# A nanobody against a Lactonifactor acylphosphatase

The target was an acylphosphatase from Lactonifactor, or possibly one domain of it. Its site centred on a helix and the loop that follows, with neighbouring strands alongside, and mixed hydrophobic side chains with charged ones. The binder was a nanobody of 117 residues. All structures and outcomes described here came from model predictions, and none was measured in an experiment.

Target sequence: MKIRQRLRIMESSNQKDLKIKLFFLADQMGLSGWIQHEAEGIVAAEIQGEEECLNLYLEQSMALYHISKERLICGPAKKGEAAREGLKIG

Starting nanobody: QVQLVESGGGLVQAGGSLRLSCAASGITFGPYILAWYRQDPGKQRALVARIFRNGTTNYDDSVKGRFTISRDNAKNTVHLQMNSLKPEDTAVYYCNAFILIKNEDYWGQGTQVTVSS

Here is the predicted structure of the unmutated complex.
Amino acid sequence: MKIRQRLRIMESSNQKDLKIKLFFLADQMGLSGWIQHEAEGIVAAEIQGEEECLNLYLEQSMALYHISKERLICGPAKKGEAAREGLKIG
Amino acid sequence: QVQLVESGGGLVQAGGSLRLSCAASGITFGPYILAWYRQDPGKQRALVARIFRNGTTNYDDSVKGRFTISRDNAKNTVHLQMNSLKPEDTAVYYCNAFILIKNEDYWGQGTQVTVSS
């Protein structure tokens, strides 16, 4: 099932390249959407793809980049896909 | 009704070992990320160890090399082997089961670990 997942991730002071790391992992896994800085220290994203692929993406992001559960906020997932292609970084 | 029950805590001398166990009813651990947290008196809970569905683990720096998290999905349990204990390890330890994209977050009642010098 294709879903769109809204995310907000707070960067720690020791991980200034988190947006770029999240972008490359999503690209490697074939996910689409967008990732950008929303404010200083806050990365916002909307990532879309198969639900289990998104679940794995989030788990691998937490494992590889040591993102604490409290720094990662998932919005509700929406069914279906947006009319956009590929993955953008801002 | 989901229930997580910790066991294995207690009083131990510095340098000793304890093995914490957590058993679940009302859920099966298979689809969950599992973790142990600690809470010091007057402080917020902090991550000690996490184990992902694929067996990958993350540890707080203060416990690396001393603590080992493991899971047994067939027995519906998660464990924390605590070796080379220090007085600074004294805290209440909590079992946690979590599915990130579903916002499922379950906690046990906690088990006291006290390390005396």
């Amino acid at each position: 099932m294709k879903i769109r997942q809204r995310l907000r991730i707070m960067e720690s002071s020791n991980q200034k390249d988190l947006k770029i790391k999240l972008f490359f992992l999503a690209d490697q896994m074939g996910l689409s959407g967008w990732i950008q800085h929303e404010a200083e220290g806050i990365v916002a994203a909307e990532i879309q793809g198969e639900e289990e692929c998104l679940n794995l993406y989030l788990e691998q992001s937490m494992a590889l980049y040591h993102i604490s559960k409290e720094r990662l906020i998932c919005g509700p997932a929406k069914k279906g896909e947006a009319a956009r292609e590929g993955l953008k970084i801002g | 009704q989901v229930q997580l029950v910790e066991s294995g805590g207690g009083l131990v001398q510095a340098g000793g070992s304890l093995r914490l166990s957590c058993a679940a009813s009302g859920i099966t651990f298979g689809p969950y990320i599992l973790a142990w947290y600690r809470q010091d008196p007057g402080k917020q809970r902090a991550l000690v160890a996490r184990i992902f569905r694929n067996g990958t683990t993350n540890y707080d720096d203060s416990v690396k090399g001393r603590f080992t998290i493991s899971r047994d999905n067939a027995k519906n349990t998660v464990h924390l082997q605590m070796n080379s204990l220090k007085p600074e390890d004294t805290a209440v330890y909590y079992c946690n089961a979590f599915i990130l994209i579903k916002n499922e977050d379950y906690w046990g009642q906690g088990t006291q670990v006290t390390v005396s010098s």

Residues are numbered sequentially along each chain, without an antibody numbering scheme.

In the starting complex, the binder's I33, in CDR1, lay against the target's E59. From CDR2, the binder's R50, F52, R53 and N58 addressed the helix between target residues E52 and A63. In CDR3, L100 and I101 covered the target's N55, L58, L72 and C74, while N96, F98 and D105 gathered around the target's K69. Each variant was built on the running best and compared with it.

## The edge of CDR2 and the patch under CDR3

N54D appeared, by prediction, to boost binding greatly. Neither the asparagine nor the aspartate at this CDR2 position made a steady contact with the target. The gains came elsewhere: the binder's framework residue Y37 settled against the target's K69, and the binder's R50 formed hydrogen bonds to the backbone of target residues M62 and I67. The new charge may have shifted how the loop sat, but the local contacts did not explain the result. This variant became the running best.

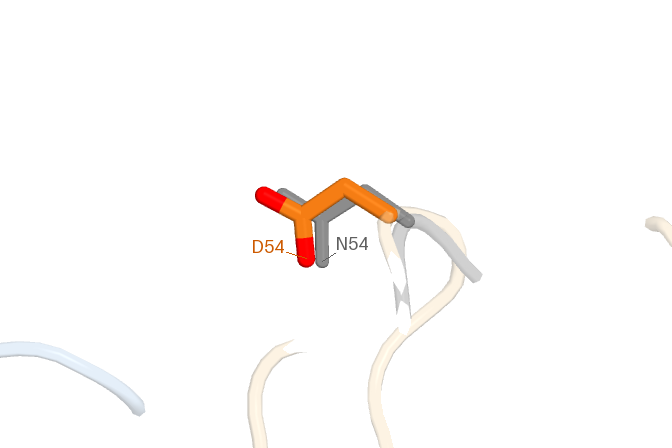
The N54D swap, with the old side chain in gray and the new in orange; target residues, blue in the close-ups, were too distant to be drawn here. Here and below, any dashes link polar atoms that lie close in one sampled model; only those that persist from model to model count as bonds in the text.

Given L100V, the binder was predicted to bind the target worse. The CDR3 leucine had rested on the target's M62, L72 and C74. Valine kept the first two and met L58, but no longer reached C74, and the binder's Y37 lost both its packing on the target's K69 and a hydrogen bond to E70. A side chain one carbon shorter probably filled this hydrophobic patch less well. Leucine stayed.

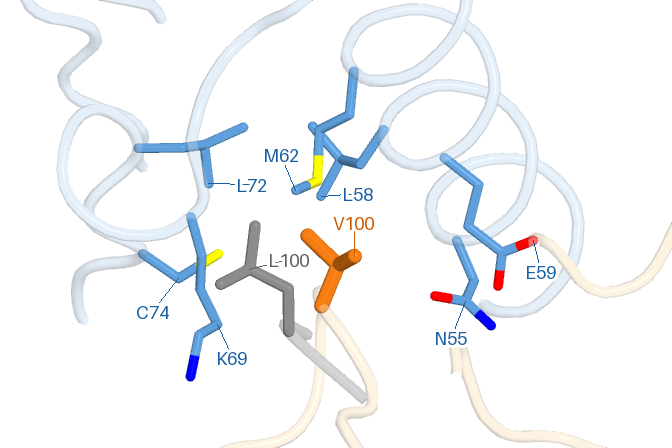
L100V beside the target's L58, M62, L72 and C74.

When F98Y+L100V was introduced, the computed verdict for binding was impairment. The binder's F98 had touched both M62 and K69 of the target, whereas tyrosine touched only K69. Valine at position 100 lay on the target's L58 and M62, away from L72 and C74. Since L100V had already fared worse alone, it could account for the decline, and the tyrosine evidently did not make up for it. Neither swap was kept.

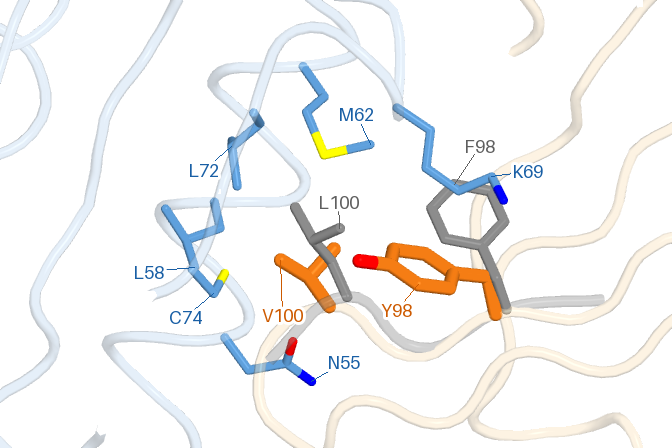
F98Y+L100V with the target's L58, M62, K69, L72 and C74.

## The acidic face of the helix and its hydrophobic flank

As a variant of the running best, R53S+F98Y was predicted to be a stronger binder. The binder's R53 had formed salt bridges with the target's E52 and E59. Serine gave these up and hydrogen-bonded to E59 through both its side chain and its backbone. Y98 again contacted only the target's K69, the binder's L100 traded C74 for K69, and its I101 left the target's L58.

Exposed salt bridges often contribute little, because water competes for both charges and a long side chain must give up its freedom to form them. A compact serine may therefore have suited E59 better, although neither swap was tested alone. Both were carried forward.

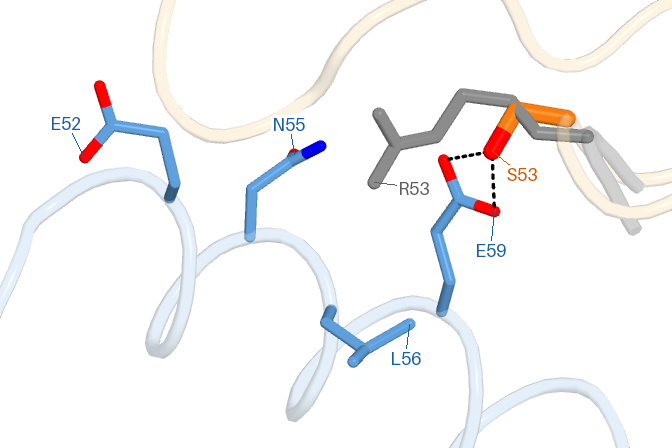
R53S near the target's E52, N55, L56 and E59.

D54E appeared to be neutral for predicted binding. The binder's aspartate now just grazed the target's E59, and the longer glutamate only brushed L56 and E59. With the charge preserved and so little contact either way, the extra length presumably had nothing to act on. D54 was retained.

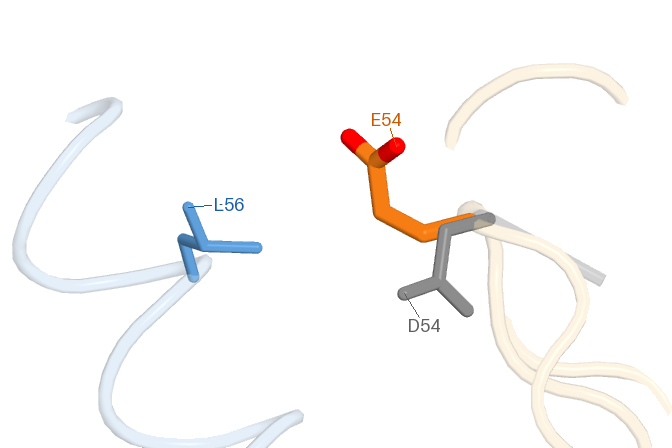
D54E beside the target's L56.

With L100I, the binder was expected to bind about as well as before. Isoleucine kept the leucine's contacts with the target's M62, K69 and L72 and added C74, while the binder's I101 regained the target's L58. The added contacts brought no clear benefit. Isoleucine branches close to the backbone as valine does, so this result suggested that valine had suffered from its size more than its branching. The running best did not change.

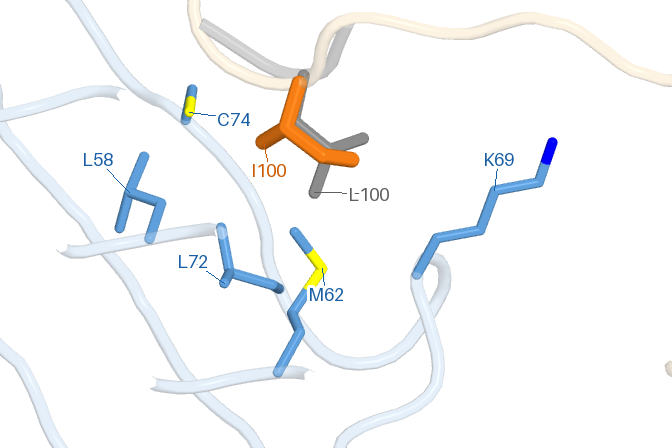
L100I among the target's L58, M62, K69, L72 and C74.

For S53Y+N96W+I101T+K102Y, the predicted verdict was severe impairment. The model could not place this variant on the target with confidence, so only the former contacts could be read. The binder's S53 had hydrogen-bonded to the target's E59, N96 had done so to K69, I101 had covered the target's L54 and N55, and K102 had skimmed E51. Large rings in place of two small polar residues may have crowded the interface, and threonine offered less hydrophobic surface than isoleucine. No single swap could be blamed, and all were dropped.

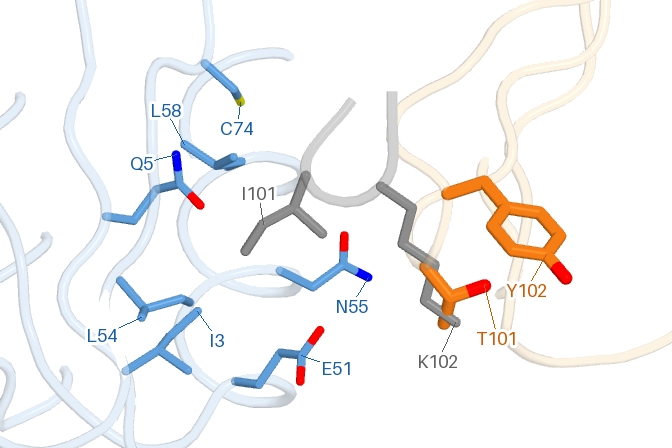
I101T and K102Y, laid onto the earlier design's pose, near the target's I3, Q5, E51, L54 and N55.

## The end of the helix and the contacts along it

R50K made a far weaker binder than the running best, according to the prediction. The CDR2 arginine had lain on the target's M62 and hydrogen-bonded to the backbone of M62 and I67. Lysine scarcely reached I67, and the binder's N58 lost its bond to the backbone of the target's A63. New contacts from the binder's I99 to the target's N55, and from I101 to I3, did not compensate.

The end of a helix tends to expose backbone carbonyls, and arginine's broad guanidinium group can bond to several at once. Because lysine kept the charge, the likely loss was this reach and geometry. R50 stayed.

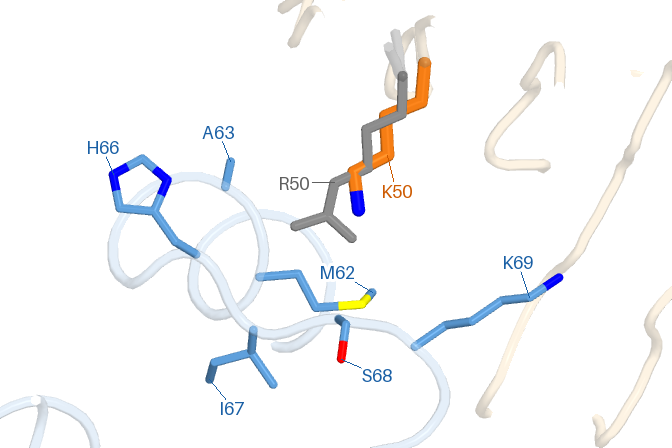
R50K facing the target's M62, A63, H66, I67, S68 and K69.

I33T+I101G appeared to compromise predicted binding heavily. At binder position 33, packing against the target's E59 gave way to a hydrogen bond with it. Glycine at position 101 abandoned the target's L54 and N55 and made a backbone hydrogen bond to Q5. Both swaps exchanged nonpolar packing for a polar contact, apparently a poor trade here, and glycine may also have loosened CDR3. Their shares could not be separated, and both were discarded.

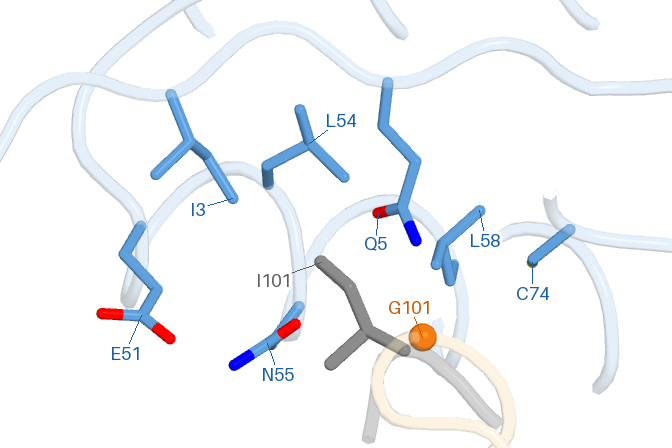
I101G near the target's I3, Q5, L54, N55 and L58.

Given I33V+F52L+Y98G+L100G, the binder was expected to bind much worse. No reliable pose emerged. In the running best, the binder's I33 and F52 had together covered the target's E59, M62 and A63, while Y98 and L100 had covered K69, M62 and L72. Every swap shrank a side chain, and two removed it altogether, which probably left too little surface to define a fit. The variant was set aside.

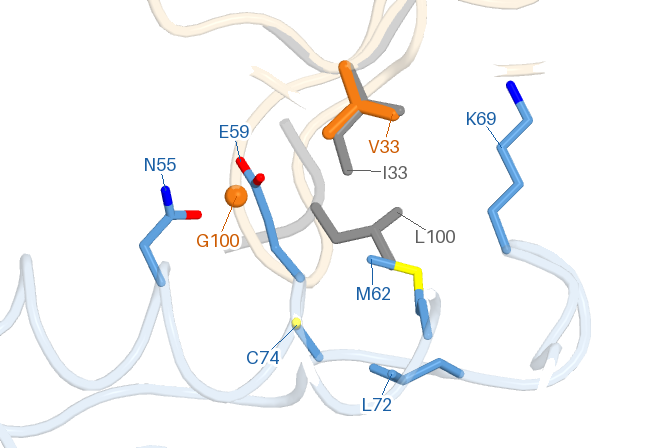
I33V and L100G, laid onto the earlier design's pose, with the target's E59, M62, K69 and L72.

When R50Q+F52Q+N58T+D105Q was introduced, the computed verdict was a large loss of binding. Again the binder's placement was uncertain. The swaps removed the arginine that bonded to the target's M62 and I67 backbone, the ring over E59, M62 and A63, the asparagine that bonded to A63, and the aspartate that paired with K69. The replacements could all form hydrogen bonds, but presumably lacked the necessary shape and charge. None was kept.

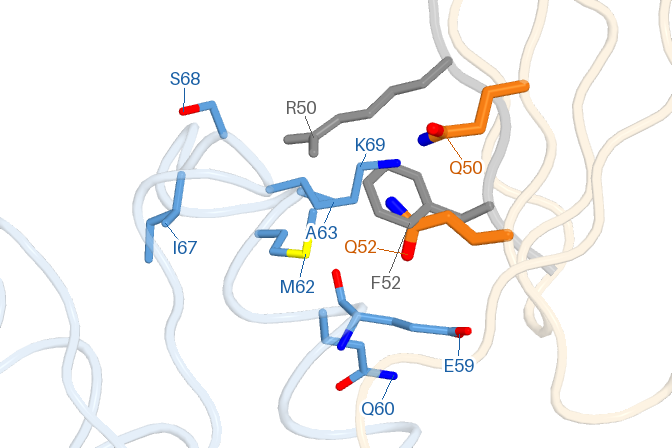
R50Q and F52Q beside the target's E59, M62, A63, I67 and K69.

## The CDR3 tip and the surface around the target's M62

As a variant of the running best, F29V+L100K+I101L+K102R was a stronger binder in the model. Position 29, in CDR1, had no lasting target contact before or after. K100 preserved the leucine's packing on the target's M62, K69 and L72 and added hydrogen bonds to the backbone of K69 and L72. L101 extended beyond the target's L54 and N55 to I3, Q5, E51 and L58. R102 formed a salt bridge with the target's E51, which lysine had hardly touched.

Lysine could plausibly serve twice at position 100, its carbon chain acting as a hydrophobic residue and its amine as a donor to backbone carbonyls. No swap could be credited individually, and all four entered the running best.

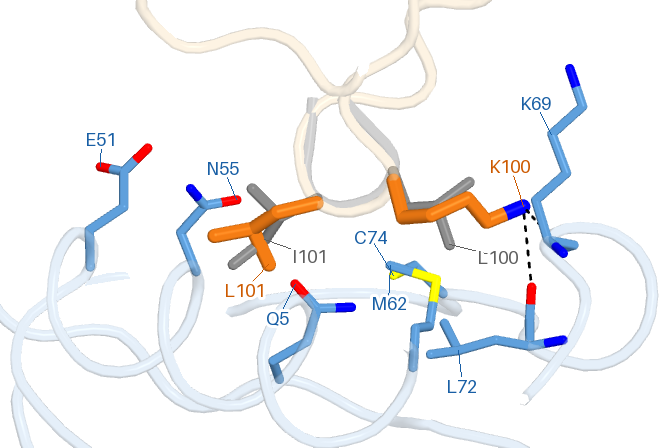
L100K and I101L with the target's Q5, E51, N55, M62, K69 and L72.

I33L appeared to compromise binding sharply in the prediction. Isoleucine had rested on the target's E59, but leucine leaned onto M62. The binder's K100 lost M62 and its bond to the K69 backbone, though it gained C74, and the binder's Y37 came away from K69. Since the two residues are isomers, shape was the likely cause, with leucine perhaps intruding where its neighbours had fitted. I33 remained.

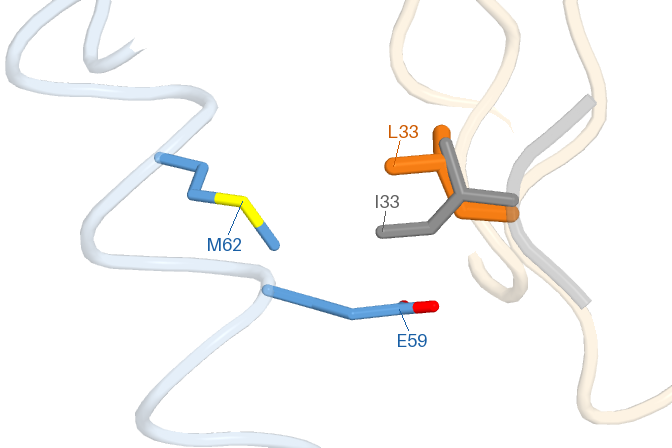
I33L next to the target's E59 and M62.

With F52L+K100V, the binder was predicted to bind the target far worse. Leucine at position 52 kept the target's E59 but lost M62 and A63. Valine at position 100 touched the target's L58, M62 and L72, but could not make the lysine's hydrogen bonds. The binder's Y37 left K69, and its R50 lost its packing on M62 and its bond to I67. New hydrogen bonds from the binder's P31 backbone to the target's N55, and from D54 to Q60, suggested a shifted pose. Both swaps were rejected.

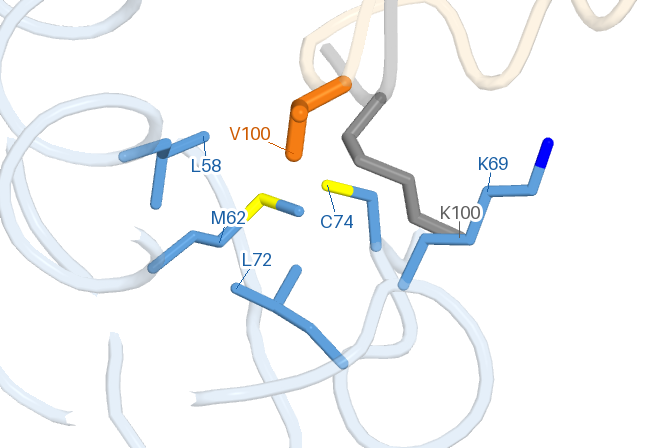
K100V among the target's L58, M62, K69, L72 and C74.

For F52L+Y98F, the modelled verdict was impairment. The binder's F98 touched the target's M62 and K69, as Y98 by then did, while L52 again held only E59. The binder's R50 lost its packing and hydrogen bond at M62, and Y37 left K69. The bonds from the binder's P31 and D54 reappeared, with D54 also meeting the target's L56. The contacts pointed to the loss of the ring at position 52 as the likelier cause, though this was not isolated. The running best stood.

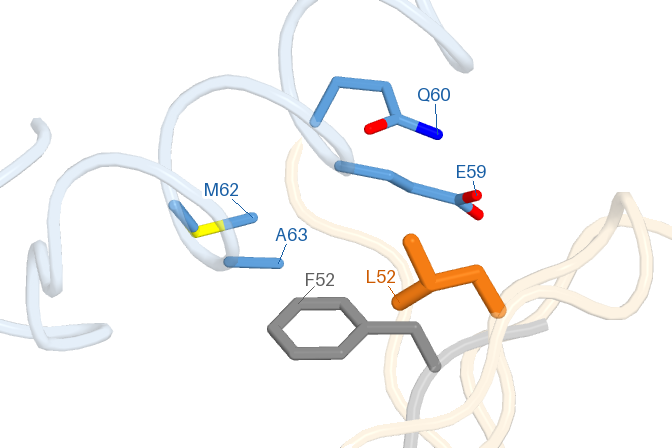
F52L over the target's E59, Q60, M62 and A63.

F52Y was predicted to be a far weaker binder than the running best. Tyrosine kept the target's E59 and A63 but lost M62. The binder's R50 also lost its packing and bond there, and Y37 parted from the target's K69, while the binder's P31 and I99 gained contacts with N55. The added hydroxyl may have found neither room nor a partner. With leucine also faring poorly in combinations, the position seemed to need an aromatic ring without a polar tip. F52 was kept.

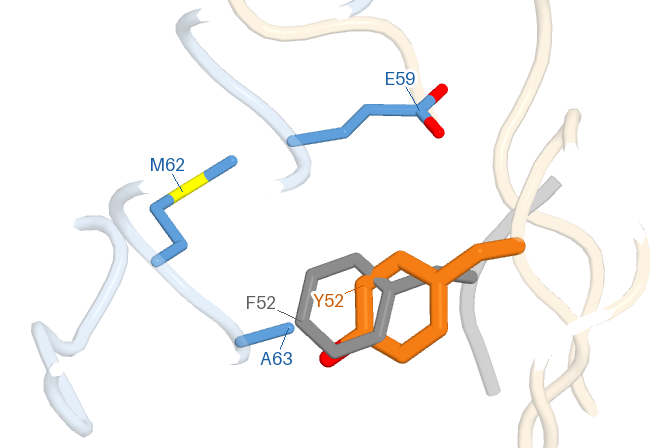
F52Y against the target's E59, M62 and A63.

## The complex as a whole

The best design overall carried F29V+R53S+N54D+F98Y+L100K+I101L+K102R. It was predicted to bind far better than the starting nanobody, and its interface was modelled with confidence.

Final nanobody: QVQLVESGGGLVQAGGSLRLSCAASGITVGPYILAWYRQDPGKQRALVARIFSDGTTNYDDSVKGRFTISRDNAKNTVHLQMNSLKPEDTAVYYCNAYIKLRNEDYWGQGTQVTVSS

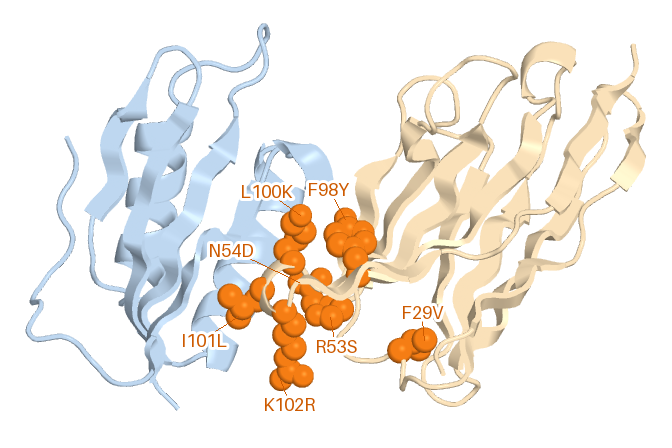
The whole final complex, with the target in pale blue, the binder in pale orange and the side chains that differ from the start as orange spheres.

## What the target wants from a binder

The predictions favored a precise fit around the target's E59, M62 and A63: isoleucine at binder position 33, phenylalanine at 52, and arginine at 50 to bond to the M62 and I67 backbone. The binder's S53 and N58 added short hydrogen bonds alongside. An acidic residue was favored at binder position 54, despite its minimal contact. The target's K69 was held by the binder's Y37 and an aromatic ring at 98, with N96 and D105 as polar partners.

At the CDR3 tip, the predictions favored a side chain larger than valine at position 100, a substantial hydrophobic residue at 101, and arginine at 102 facing the target's E51. The support for K100, L101 and R102 came only as a group.

They disfavored shrinking the hydrophobic contacts or trading them for polar ones. They also disfavored the seemingly conservative swaps I33L, R50K and F52Y, each of which disturbed the packing around the target's M62 and brought a large predicted loss.